Stepwise substitution in a 93-residue minibinder against a nucleotidyl transferase domain

The target is the polymerase nucleotidyl transferase domain-containing protein from Eubacterium sp. 14-2, of which the sequence shown may be a single domain.

Target sequence: MWEQKETGSERCQRQKAINKMTHEIHSILSDCEPSVYLYGSLVLDDFRPGWSDIDILVLTDRQISEEQAQKLVNLRQTMSEKEPGNSYYRLFEGGMLTLDAGYCPMPVHPAHFVLL

Starting binder sequence: SEEAMLRAQLERAIRGVRLVIRFIYVYAAQRGVPPSEYEATVREAERVIDEVESNPGMSLREKIARLEPIMNKLLSTLMRVAGIPGFSAALNQ

Computed backbone of the complex, before any changes:
């Protein structure tokens, strides 16, 4: 149970950030059949301002290109620059997996979403 | 309508659970993760899907709510099986 609540304005900014990040991820990965999932404290109604990250996992059917990977790695910074008044973009943590993993080790890991 | 929206949401949730289970099996096989690391959670998820699909006494909202905890367990399991570092165990409360 949260001890400190976000304001209505803060929740609106959080939802806007989630919507914009999701939209951009789908745009960047449009040819890979992406699915984007939120999980963690936000999904469990345990989000605590100043303590919690916004955790996302992106699943795709196909390998992404190096260009797509680079855009994803930079996305948090890109969105923060486009909307500097929304501090929620800085809280995104992400990982990505592809279904087309094959037998060999998959080269995709959280580094494609390292937002730190 | 609200009912149509909830039905679409429920269908997406079930597909999502099944999708994440597929990813668990693929990555577990690829990385040599023994079934003991994930099979109990996968079986629990399959039982929840069976209940949701076969229980006429549950409303659409109850069905969606029933899937949320198991999806979070599956996502945490997938990340562990796939070797994604840096995510908190608190996600499994």
């Amino acid at each position: 149970m949260w001890e400190q609540k976000e304001t209505g304005s803060e929740r609106c900014q959080r939802q806007k950030a989630i919507n914009k990040m999701t939209h951009e991820i789908h745009s960047i990965l449009s040819d890979c059949e992406p699915s984007v999932y939120l999980y963690g404290s936000l999904v469990l109604d345990d989000f605590r301002p100043g303590w919690s990250d916004i955790d996302i996992l992106v699943l795709t059917d196909r390998q992404i290109s190096e260009e797509q990977a680079q855009k994803l790695v930079n996305l948090r910074q890109t969105m923060s620059e486009k909307e500097p008044g929304n501090s929620y973009y800085r809280l995104f943590e992400g990982g990505m997996l592809t279904l087309d993993a094959g037998y060999c080790p998959m080269p995709v890991h959280p580094a494609h979403f390292v937002l730190l | 309508s609200e009912e149509a929206m909830l039905r679409a949401q429920l269908e997406r949730a079930i597909r999502g659970v099944r999708l994440v289970i597929r990813f668990i099996y693929v990555y577990a096989a690829q990385r040599g993760v023994p079934p003991s690391e994930y099979e109990a959670t996968v079986r629990e998820a399959e039982r929840v899907i069976d209940e949701v699909e076969s229980n006429p006494g549950m409303s659409l909202r109850e069905k969606i709510a029933r899937l949320e905890p198991i999806m979070n367990k599956l996502l945490s399991t997938l990340m562990r099986v796939a070797g994604i570092p840096g995510f908190s165990a608190a996600l499994n409360q």

None of the binders described here has been made or tested; the structures and the effects on binding are all computed predictions.

The first step makes two substitutions in the binder, I84->L in the loop after helix 3 and L91->A in the short C-terminal strand. Binding verdict, I84->L with L91->A in the binder: predicted to be improved. Both are carried forward. At position 84 the contact is conserved, since isoleucine and leucine alike pack against L97 of the target. At position 91 the leucine lies only loosely against target D55, and the alanine that replaces it has no lasting contact. The pose also shifts, and V26 in helix 1 of the binder comes to pack on target L99. This new apolar contact may contribute to the gain, but the two substitutions are not separated, so neither can be credited alone.

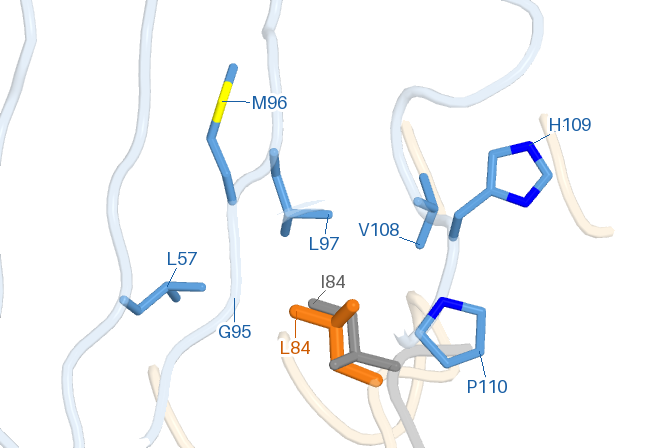
Close-up of I84->L in the binder near target residues L57, G95, M96, L97, V108, H109 and P110, with the old side chain in gray, the new one in orange and the target in blue. These views use one predicted model apiece and draw its polar contacts as dashes; the text counts only contacts that most of the models share.

The second step changes a single residue, L19->R, in helix 1 of the binder. Under L19->R, the predicted affinity of this binder moves upward, and the arginine joins the parent sequence. The leucine it replaces makes only light contact with S35, Y37, L59 and D61 of the target. The arginine forms a salt bridge with D61 and hydrogen bonds to S35 and to the backbone of E33. The pose moves again: V20 of the binder now packs on target Y37 and Y27 hydrogen-bonds to the backbone of G102, while L78 gives up its contact with L57. Because the substitution stands alone, the gain can be assigned to it, and the likely reason is that a positive charge suits a site beside the acidic D61 better than an apolar side chain does.

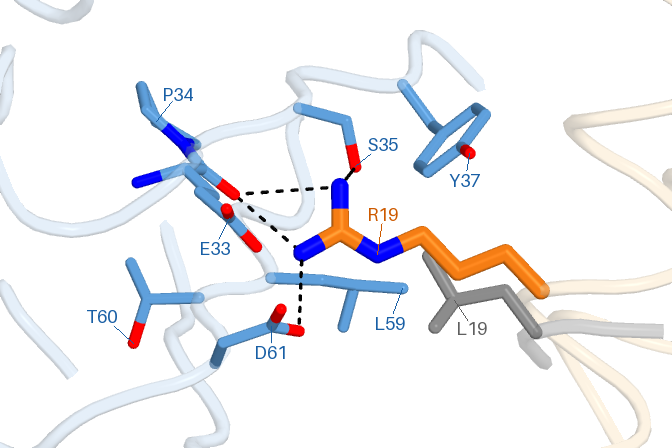
Close-up of L19->R in the binder, with target residues E33, P34, S35, Y37, L59, T60 and D61.

The third step combines G16->L in helix 1 with M79->F in helix 3. Against the target, the doubly substituted variant is predicted to perform far worse than the parent sequence, which therefore stays as it was. The listed contacts give little warning of this. G16 lies lightly against target Y37, and the leucine does much the same, touching S35 as well. M79 packs on target Y39, and the phenylalanine keeps that contact and adds L57. The visible cost is elsewhere, where the pose shifts and V20 of the binder no longer packs on Y37. That loss seems small beside the size of the predicted decline, so the contacts leave the result largely unexplained, and the two substitutions cannot be told apart.

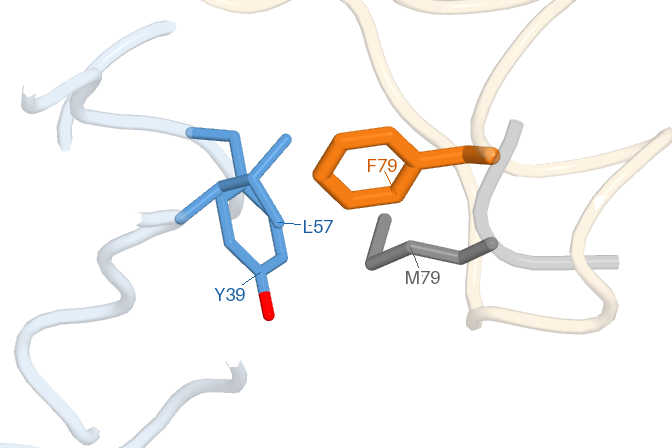
Close-up of M79->F in the binder, with target residues Y39 and L57.

The fourth step enlarges two side chains on helix 1, V20->F and V26->W. Engineered into the parent sequence, the pair is predicted to loosen binding to the target by a wide margin, and neither is kept. At position 20 the phenylalanine retains the valine's contact with target Y37 and gains one with L59. At position 26 the exchange is less favorable: the valine packs on L99, whereas the tryptophan only grazes A101. The pose shifts, Y27 loses its hydrogen bond to the backbone of G102, and L75 in helix 3 no longer packs on Y37. One plausible reading is that tryptophan is too bulky for the place valine occupies beside L99, although the share of V20->F in the decline remains unknown.

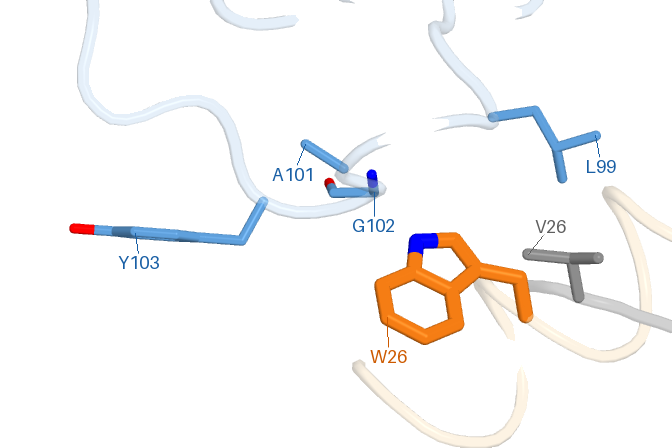
Close-up of V26->W in the binder, with target residues L99, A101, G102 and Y103.

The fifth step is N92->A, a single substitution in the C-terminal strand of the binder. The N92->A variant is thought to leave this binder just as able to bind the target, by prediction, and the asparagine is retained in the parent sequence. Neither the asparagine nor the alanine has a steady contact with the target in these poses. The pose does shift, and Y27 loses its hydrogen bond to the backbone of G102, apparently without consequence for the predicted affinity. The simplest inference is that a side chain making no contact can be shortened at little cost.

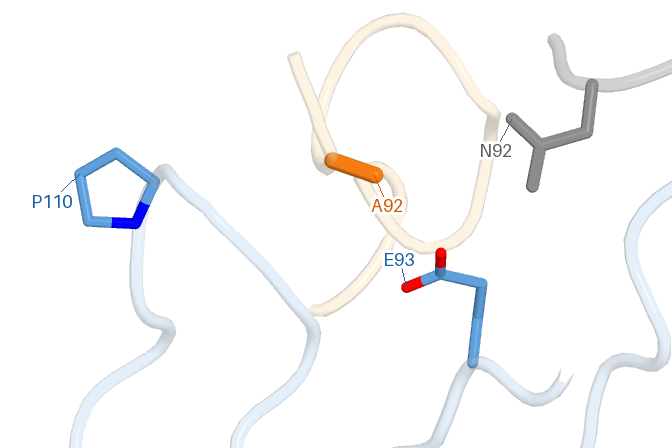
Close-up of N92->A in the binder, with the old binder laid onto the new pose and target residues E93 and P110 drawn.

The sixth step starts from the same parent sequence and pairs F87->A, in the loop after helix 3, with A90->F, in the C-terminal strand. Binding verdict, F87->A with A90->F in the binder: improved, according to the prediction, and both are carried forward. The phenylalanine at position 87 only brushes Y39, E93, G94 and V114 of the target; the alanine packs on Y39. At position 90 the alanine has no steady contact, while the phenylalanine packs on both Y37 and Y39. The shifted pose also brings the strand into closer use: A91 pairs backbone to backbone with target L38, and N92 now packs on Y37. R19 gains a hydrogen bond to the backbone of L59, and V20 loses Y37. An aromatic side chain at position 90 probably suits the two target tyrosines, but the separate effects of the two substitutions are not known.

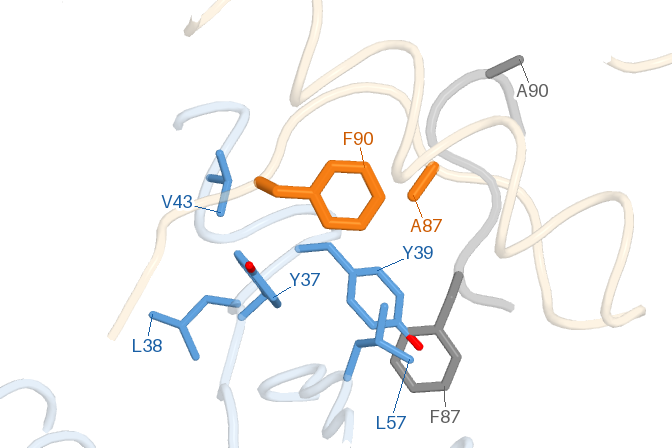
Close-up of F87->A and A90->F in the binder, with the old binder laid onto the new pose and target residues Y37, L38, Y39, V43 and L57 drawn.

The seventh step joins P35->A, in helix 2 of the binder, to N92->A. Under this pair, the predicted affinity of the binder does not move, and the parent sequence is unchanged. Position 35 makes no steady contact with the target with either residue. Position 92 now does, since the strand has been drawn in, and the alanine packs on target Y37 just as the asparagine does. The preserved contact is consistent with the level outcome.

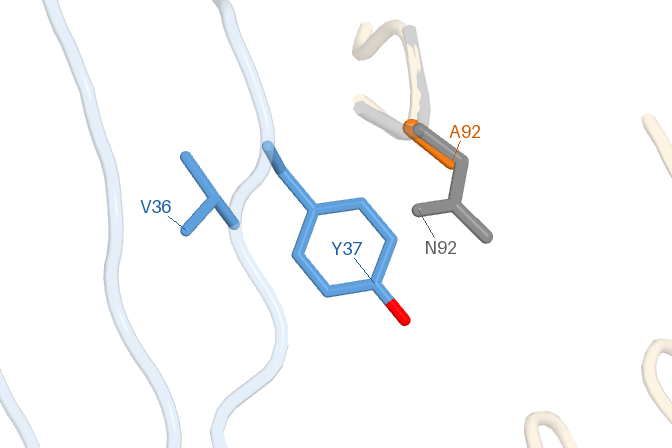
Close-up of N92->A in the binder, with target residues V36 and Y37.

The eighth step tests N92->A by itself in this newer parent sequence. Against the target, the N92->A variant is predicted to perform on par with the parent, which again keeps its asparagine. Both residues pack on target Y37, and no other contact is seen to change. The polar group of the asparagine therefore seems to add little here, as the smaller apolar side chain serves equally well.

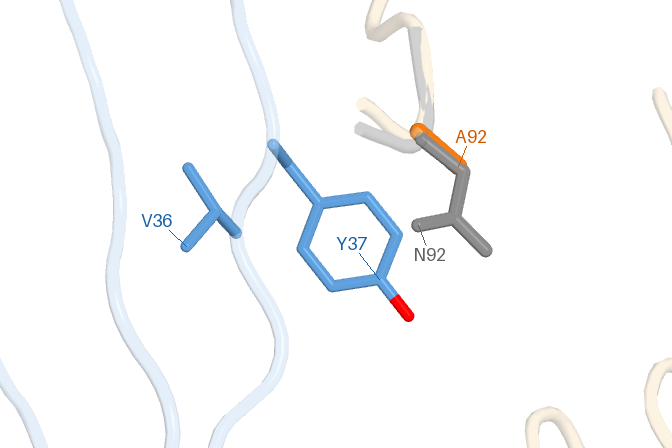
Close-up of N92->A in the binder, taken alone, with target residues V36 and Y37.

The ninth step combines N92->A with P69->R in helix 3. Engineered into the parent sequence, the pair is predicted to preserve binding to the target, and neither substitution is adopted. Position 69 has no steady contact with the target either before or after, and the alanine at position 92 keeps the packing on Y37. Around them the contacts are redistributed: Y27 packs on A101 and A89 on V43 and L44, while F90 loses Y37. A charged side chain is probably tolerated at position 69 because it lies away from the contact surface.

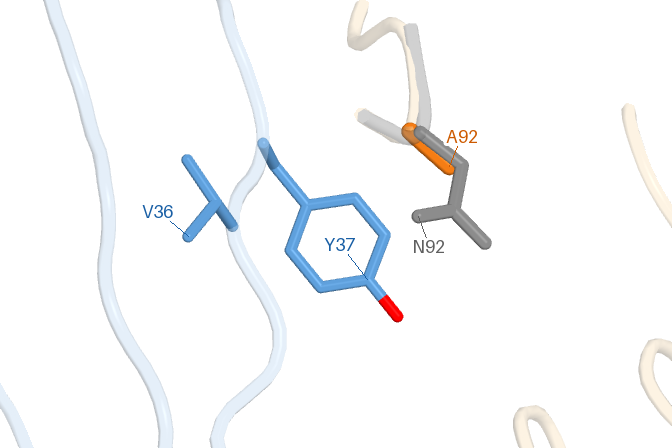
Close-up of N92->A in the binder, from the variant that also carries P69->R, with target residues V36 and Y37.

The tenth step substitutes R19->T in helix 1 and L84->Y in the loop after helix 3. The R19->T, L84->Y variant is thought to leave this binder far less able to bind the target, again by prediction, and the parent sequence stands. The arginine has a salt bridge with D61 and hydrogen bonds to S35 and to the backbone of E33 and L59; the threonine merely touches L59. The tyrosine at position 84, by contrast, keeps L97 and adds G95 and M96, with a hydrogen bond to the backbone of M96. M71 also gains packing on Y37, but F90 and N92 lose theirs, and A91 loses its backbone pairing with L38. The decline plausibly reflects the loss of charge opposite D61, since threonine is uncharged, though the effect of L84->Y is not isolated.

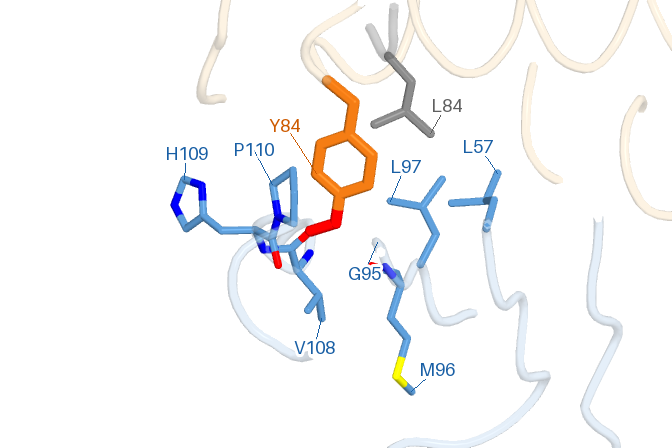
Close-up of L84->Y in the binder, with target residues L57, G95, M96, L97, V108, H109 and P110.

The eleventh step places R19->F in helix 1 together with A89->R at the start of the C-terminal strand. Binding verdict, R19->F with A89->R in the binder: predicted to be much worsened, and the parent sequence is retained. The phenylalanine at position 19 packs on target L99 but has none of the arginine's polar contacts with E33, S35, L59 and D61. At position 89 the alanine lies lightly among L38, Y39, G40, V43 and L44, and the arginine instead makes a salt bridge with D55. The pose shifts; M71 gains Y37, whereas Y27 loses T98, A87 loses Y39 and F90 loses Y37. It appears that a new salt bridge at D55 does not compensate for the one lost at D61, although the two changes are not tested apart.

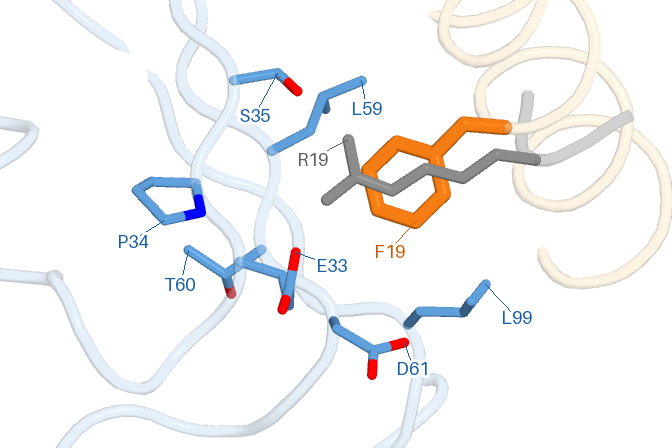
Close-up of R19->F in the binder, with target residues E33, P34, S35, L59, T60, D61 and L99.

The twelfth step alters two positions in helix 3, L75->F and A82->P. Under this pair, the affinity of the binder is predicted to move sharply downward, and neither is carried forward. The phenylalanine at position 75 extends the leucine's contact with target Y37 to include Y39 and L57. At position 82 the alanine's packing on L97 disappears with proline. The pose shifts, F90 gains E93, R19 loses its hydrogen bond to the backbone of L59, L78 loses L59 and M79 loses L57. Proline is known to disfavor helix interiors, which may be the cause, but a contribution from L75->F cannot be excluded.

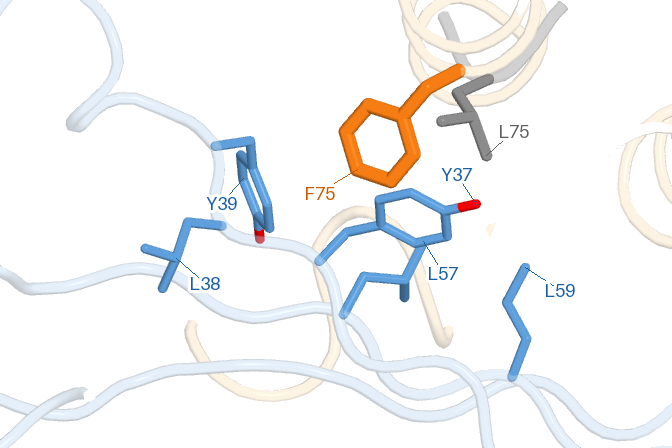
Close-up of L75->F in the binder, with target residues Y37, L38, Y39, L57 and L59.

The thirteenth step pairs F23->V in helix 1 with P85->I in the loop after helix 3. Against the target, this variant is predicted to perform far worse than the parent sequence, which remains in place. F23 packs on L59, L97, T98 and L99 of the target; the valine holds only L99. Position 85 has no steady contact with either residue. In the shifted pose N72 packs on V43, L75 on Y39 and L84 on G95, but Y27 loses T98, L78 loses L59 and A87 loses Y39. Valine is probably too small to fill the space that phenylalanine occupies, though P85->I may also play some part.

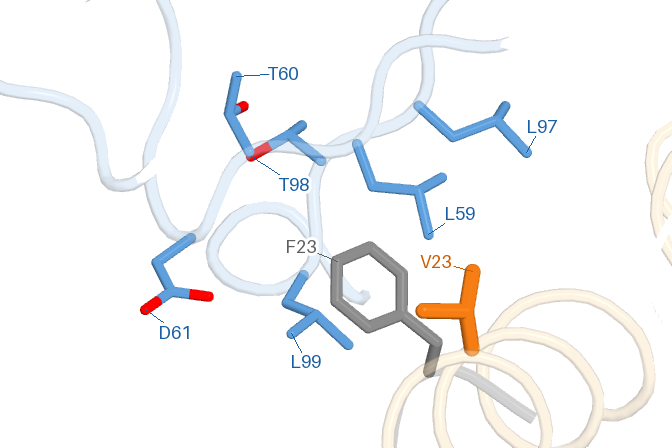
Close-up of F23->V in the binder, with target residues L59, T60, D61, L97, T98 and L99.

The fourteenth step brings together Y27->R in helix 1 and A82->F in helix 3. Engineered into the parent sequence, the two are predicted to loosen binding to the target greatly, and both are left out. Y27 packs on L97, T98 and Y103 and hydrogen-bonds to the backbone of T98 and Y103, whereas the arginine only skims T98, G102, Y103 and C104. A82 packs on L97, a contact the phenylalanine does not keep. As the pose shifts, M71 packs on Y37 and N72 on V43, with N72 also hydrogen-bonding to the backbone of G40; R19 loses the backbone of L59, L78 loses L59 and A87 loses Y39. Arginine lacks tyrosine's aromatic ring, which may matter at position 27, but the joint change leaves the blame undivided.

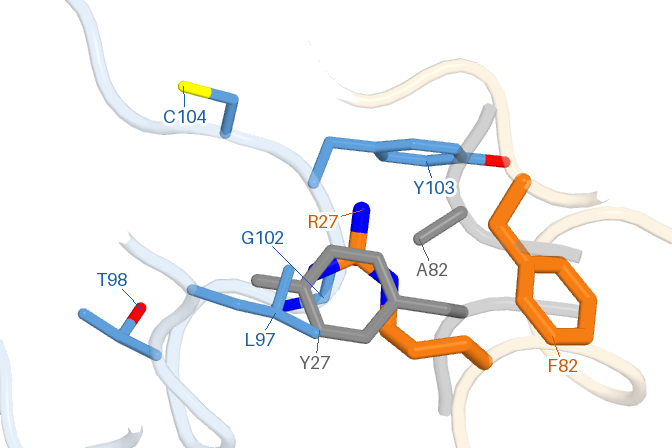
Close-up of Y27->R and A82->F in the binder, with target residues L97, T98, G102, Y103 and C104.

The fifteenth step combines F23->L in helix 1 with L75->E in helix 3. This variant is thought to leave the binder far less able to bind the target, as predicted, and the parent sequence is kept. The model does not settle on a reliable placement for it, so no new contacts can be read. What is at stake is clear from the parent: F23 packs on L59, L97, T98 and L99, and L75 packs on Y37. A charged glutamate is a doubtful replacement for an apolar leucine in such a contact, but the separate effect of F23->L is not resolved.

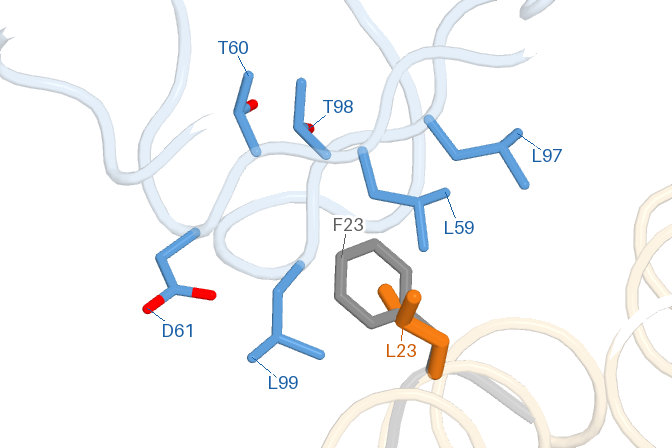
Close-up of F23->L in the binder, with the variant laid onto the earlier design's pose and target residues L59, T60, D61, L97, T98 and L99 drawn.

The sixteenth step pairs F23->L with R19->E, both in helix 1. Binding verdict, R19->E with F23->L in the binder: predicted to be far worse, and the parent sequence is unchanged. Here too the predicted placement is unreliable, and the new contacts cannot be described. The parent's arginine bonds with E33, S35, L59 and D61, and its phenylalanine packs across L59, L97, T98 and L99. Glutamate reverses the charge at position 19 and would probably be repelled by D61, while the part played by F23->L again remains open.

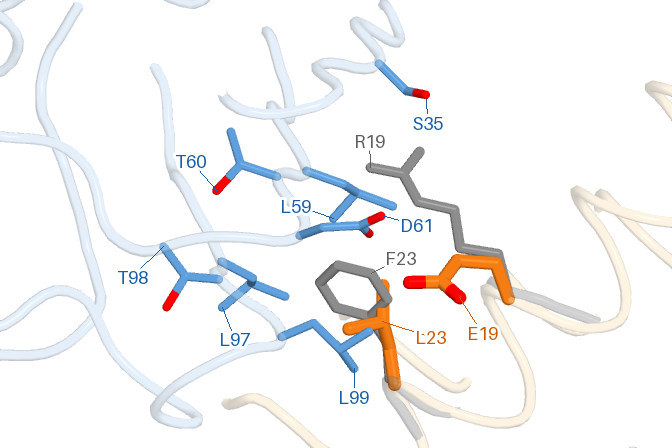
Close-up of R19->E and F23->L in the binder, with the variant laid onto the earlier design's pose and target residues S35, L59, T60, D61, L97, T98 and L99 drawn.

The best design overall is thus the parent sequence left by the sixth step, which carries L19->R, I84->L, F87->A, A90->F and L91->A. It is predicted to bind far better than the starting sequence, in a pose modelled with confidence.

Final binder sequence: SEEAMLRAQLERAIRGVRRVIRFIYVYAAQRGVPPSEYEATVREAERVIDEVESNPGMSLREKIARLEPIMNKLLSTLMRVAGLPGASAFANQ

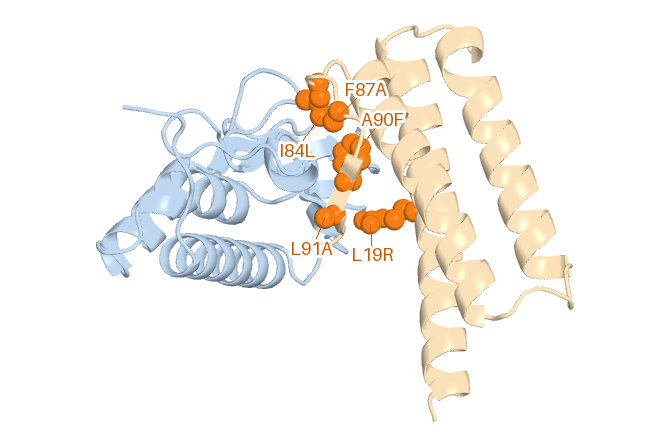
The whole final complex, with the target in pale blue, the binder in pale orange and the side chains that differ from the start shown as orange spheres.

Taken together, the predictions favor a binder that meets this target with an apolar and aromatic core, one well-placed positive charge and a paired C-terminal strand. The clearest requirement is at position 19, where arginine serves D61, S35 and the backbone of E33 and L59. Its introduction alone is favorable, and threonine, phenylalanine and glutamate all accompany large predicted losses, though each arrives with a second substitution. Position 23 appears to want the full size of phenylalanine against L59, L97, T98 and L99, as valine and leucine both fare poorly, again in company. Position 27 favors tyrosine, which combines aromatic packing with hydrogen bonding. In helix 3, a small alanine at position 82 is preferred to proline or phenylalanine, and an apolar leucine at position 75 seems safer than glutamate; phenylalanine there is unproven. Leucine suits position 84 beside L97, and tyrosine's additional contacts do not rescue the variant that contains it.

In the strand, phenylalanine at position 90 with alanine at position 87 is favored as a pair, facing Y37 and Y39, while the backbones of A91 and Q93 pair with L38 and V36. Position 92 is permissive, with asparagine and alanine predicted to be equivalent, and positions 35 and 69, away from the target, also appear tolerant. What the predictions advise against is removing the charge facing D61, trimming the aromatic residues of helix 1, or enlarging side chains merely to gain contacts, since several variants with added contacts are still predicted to bind far less well.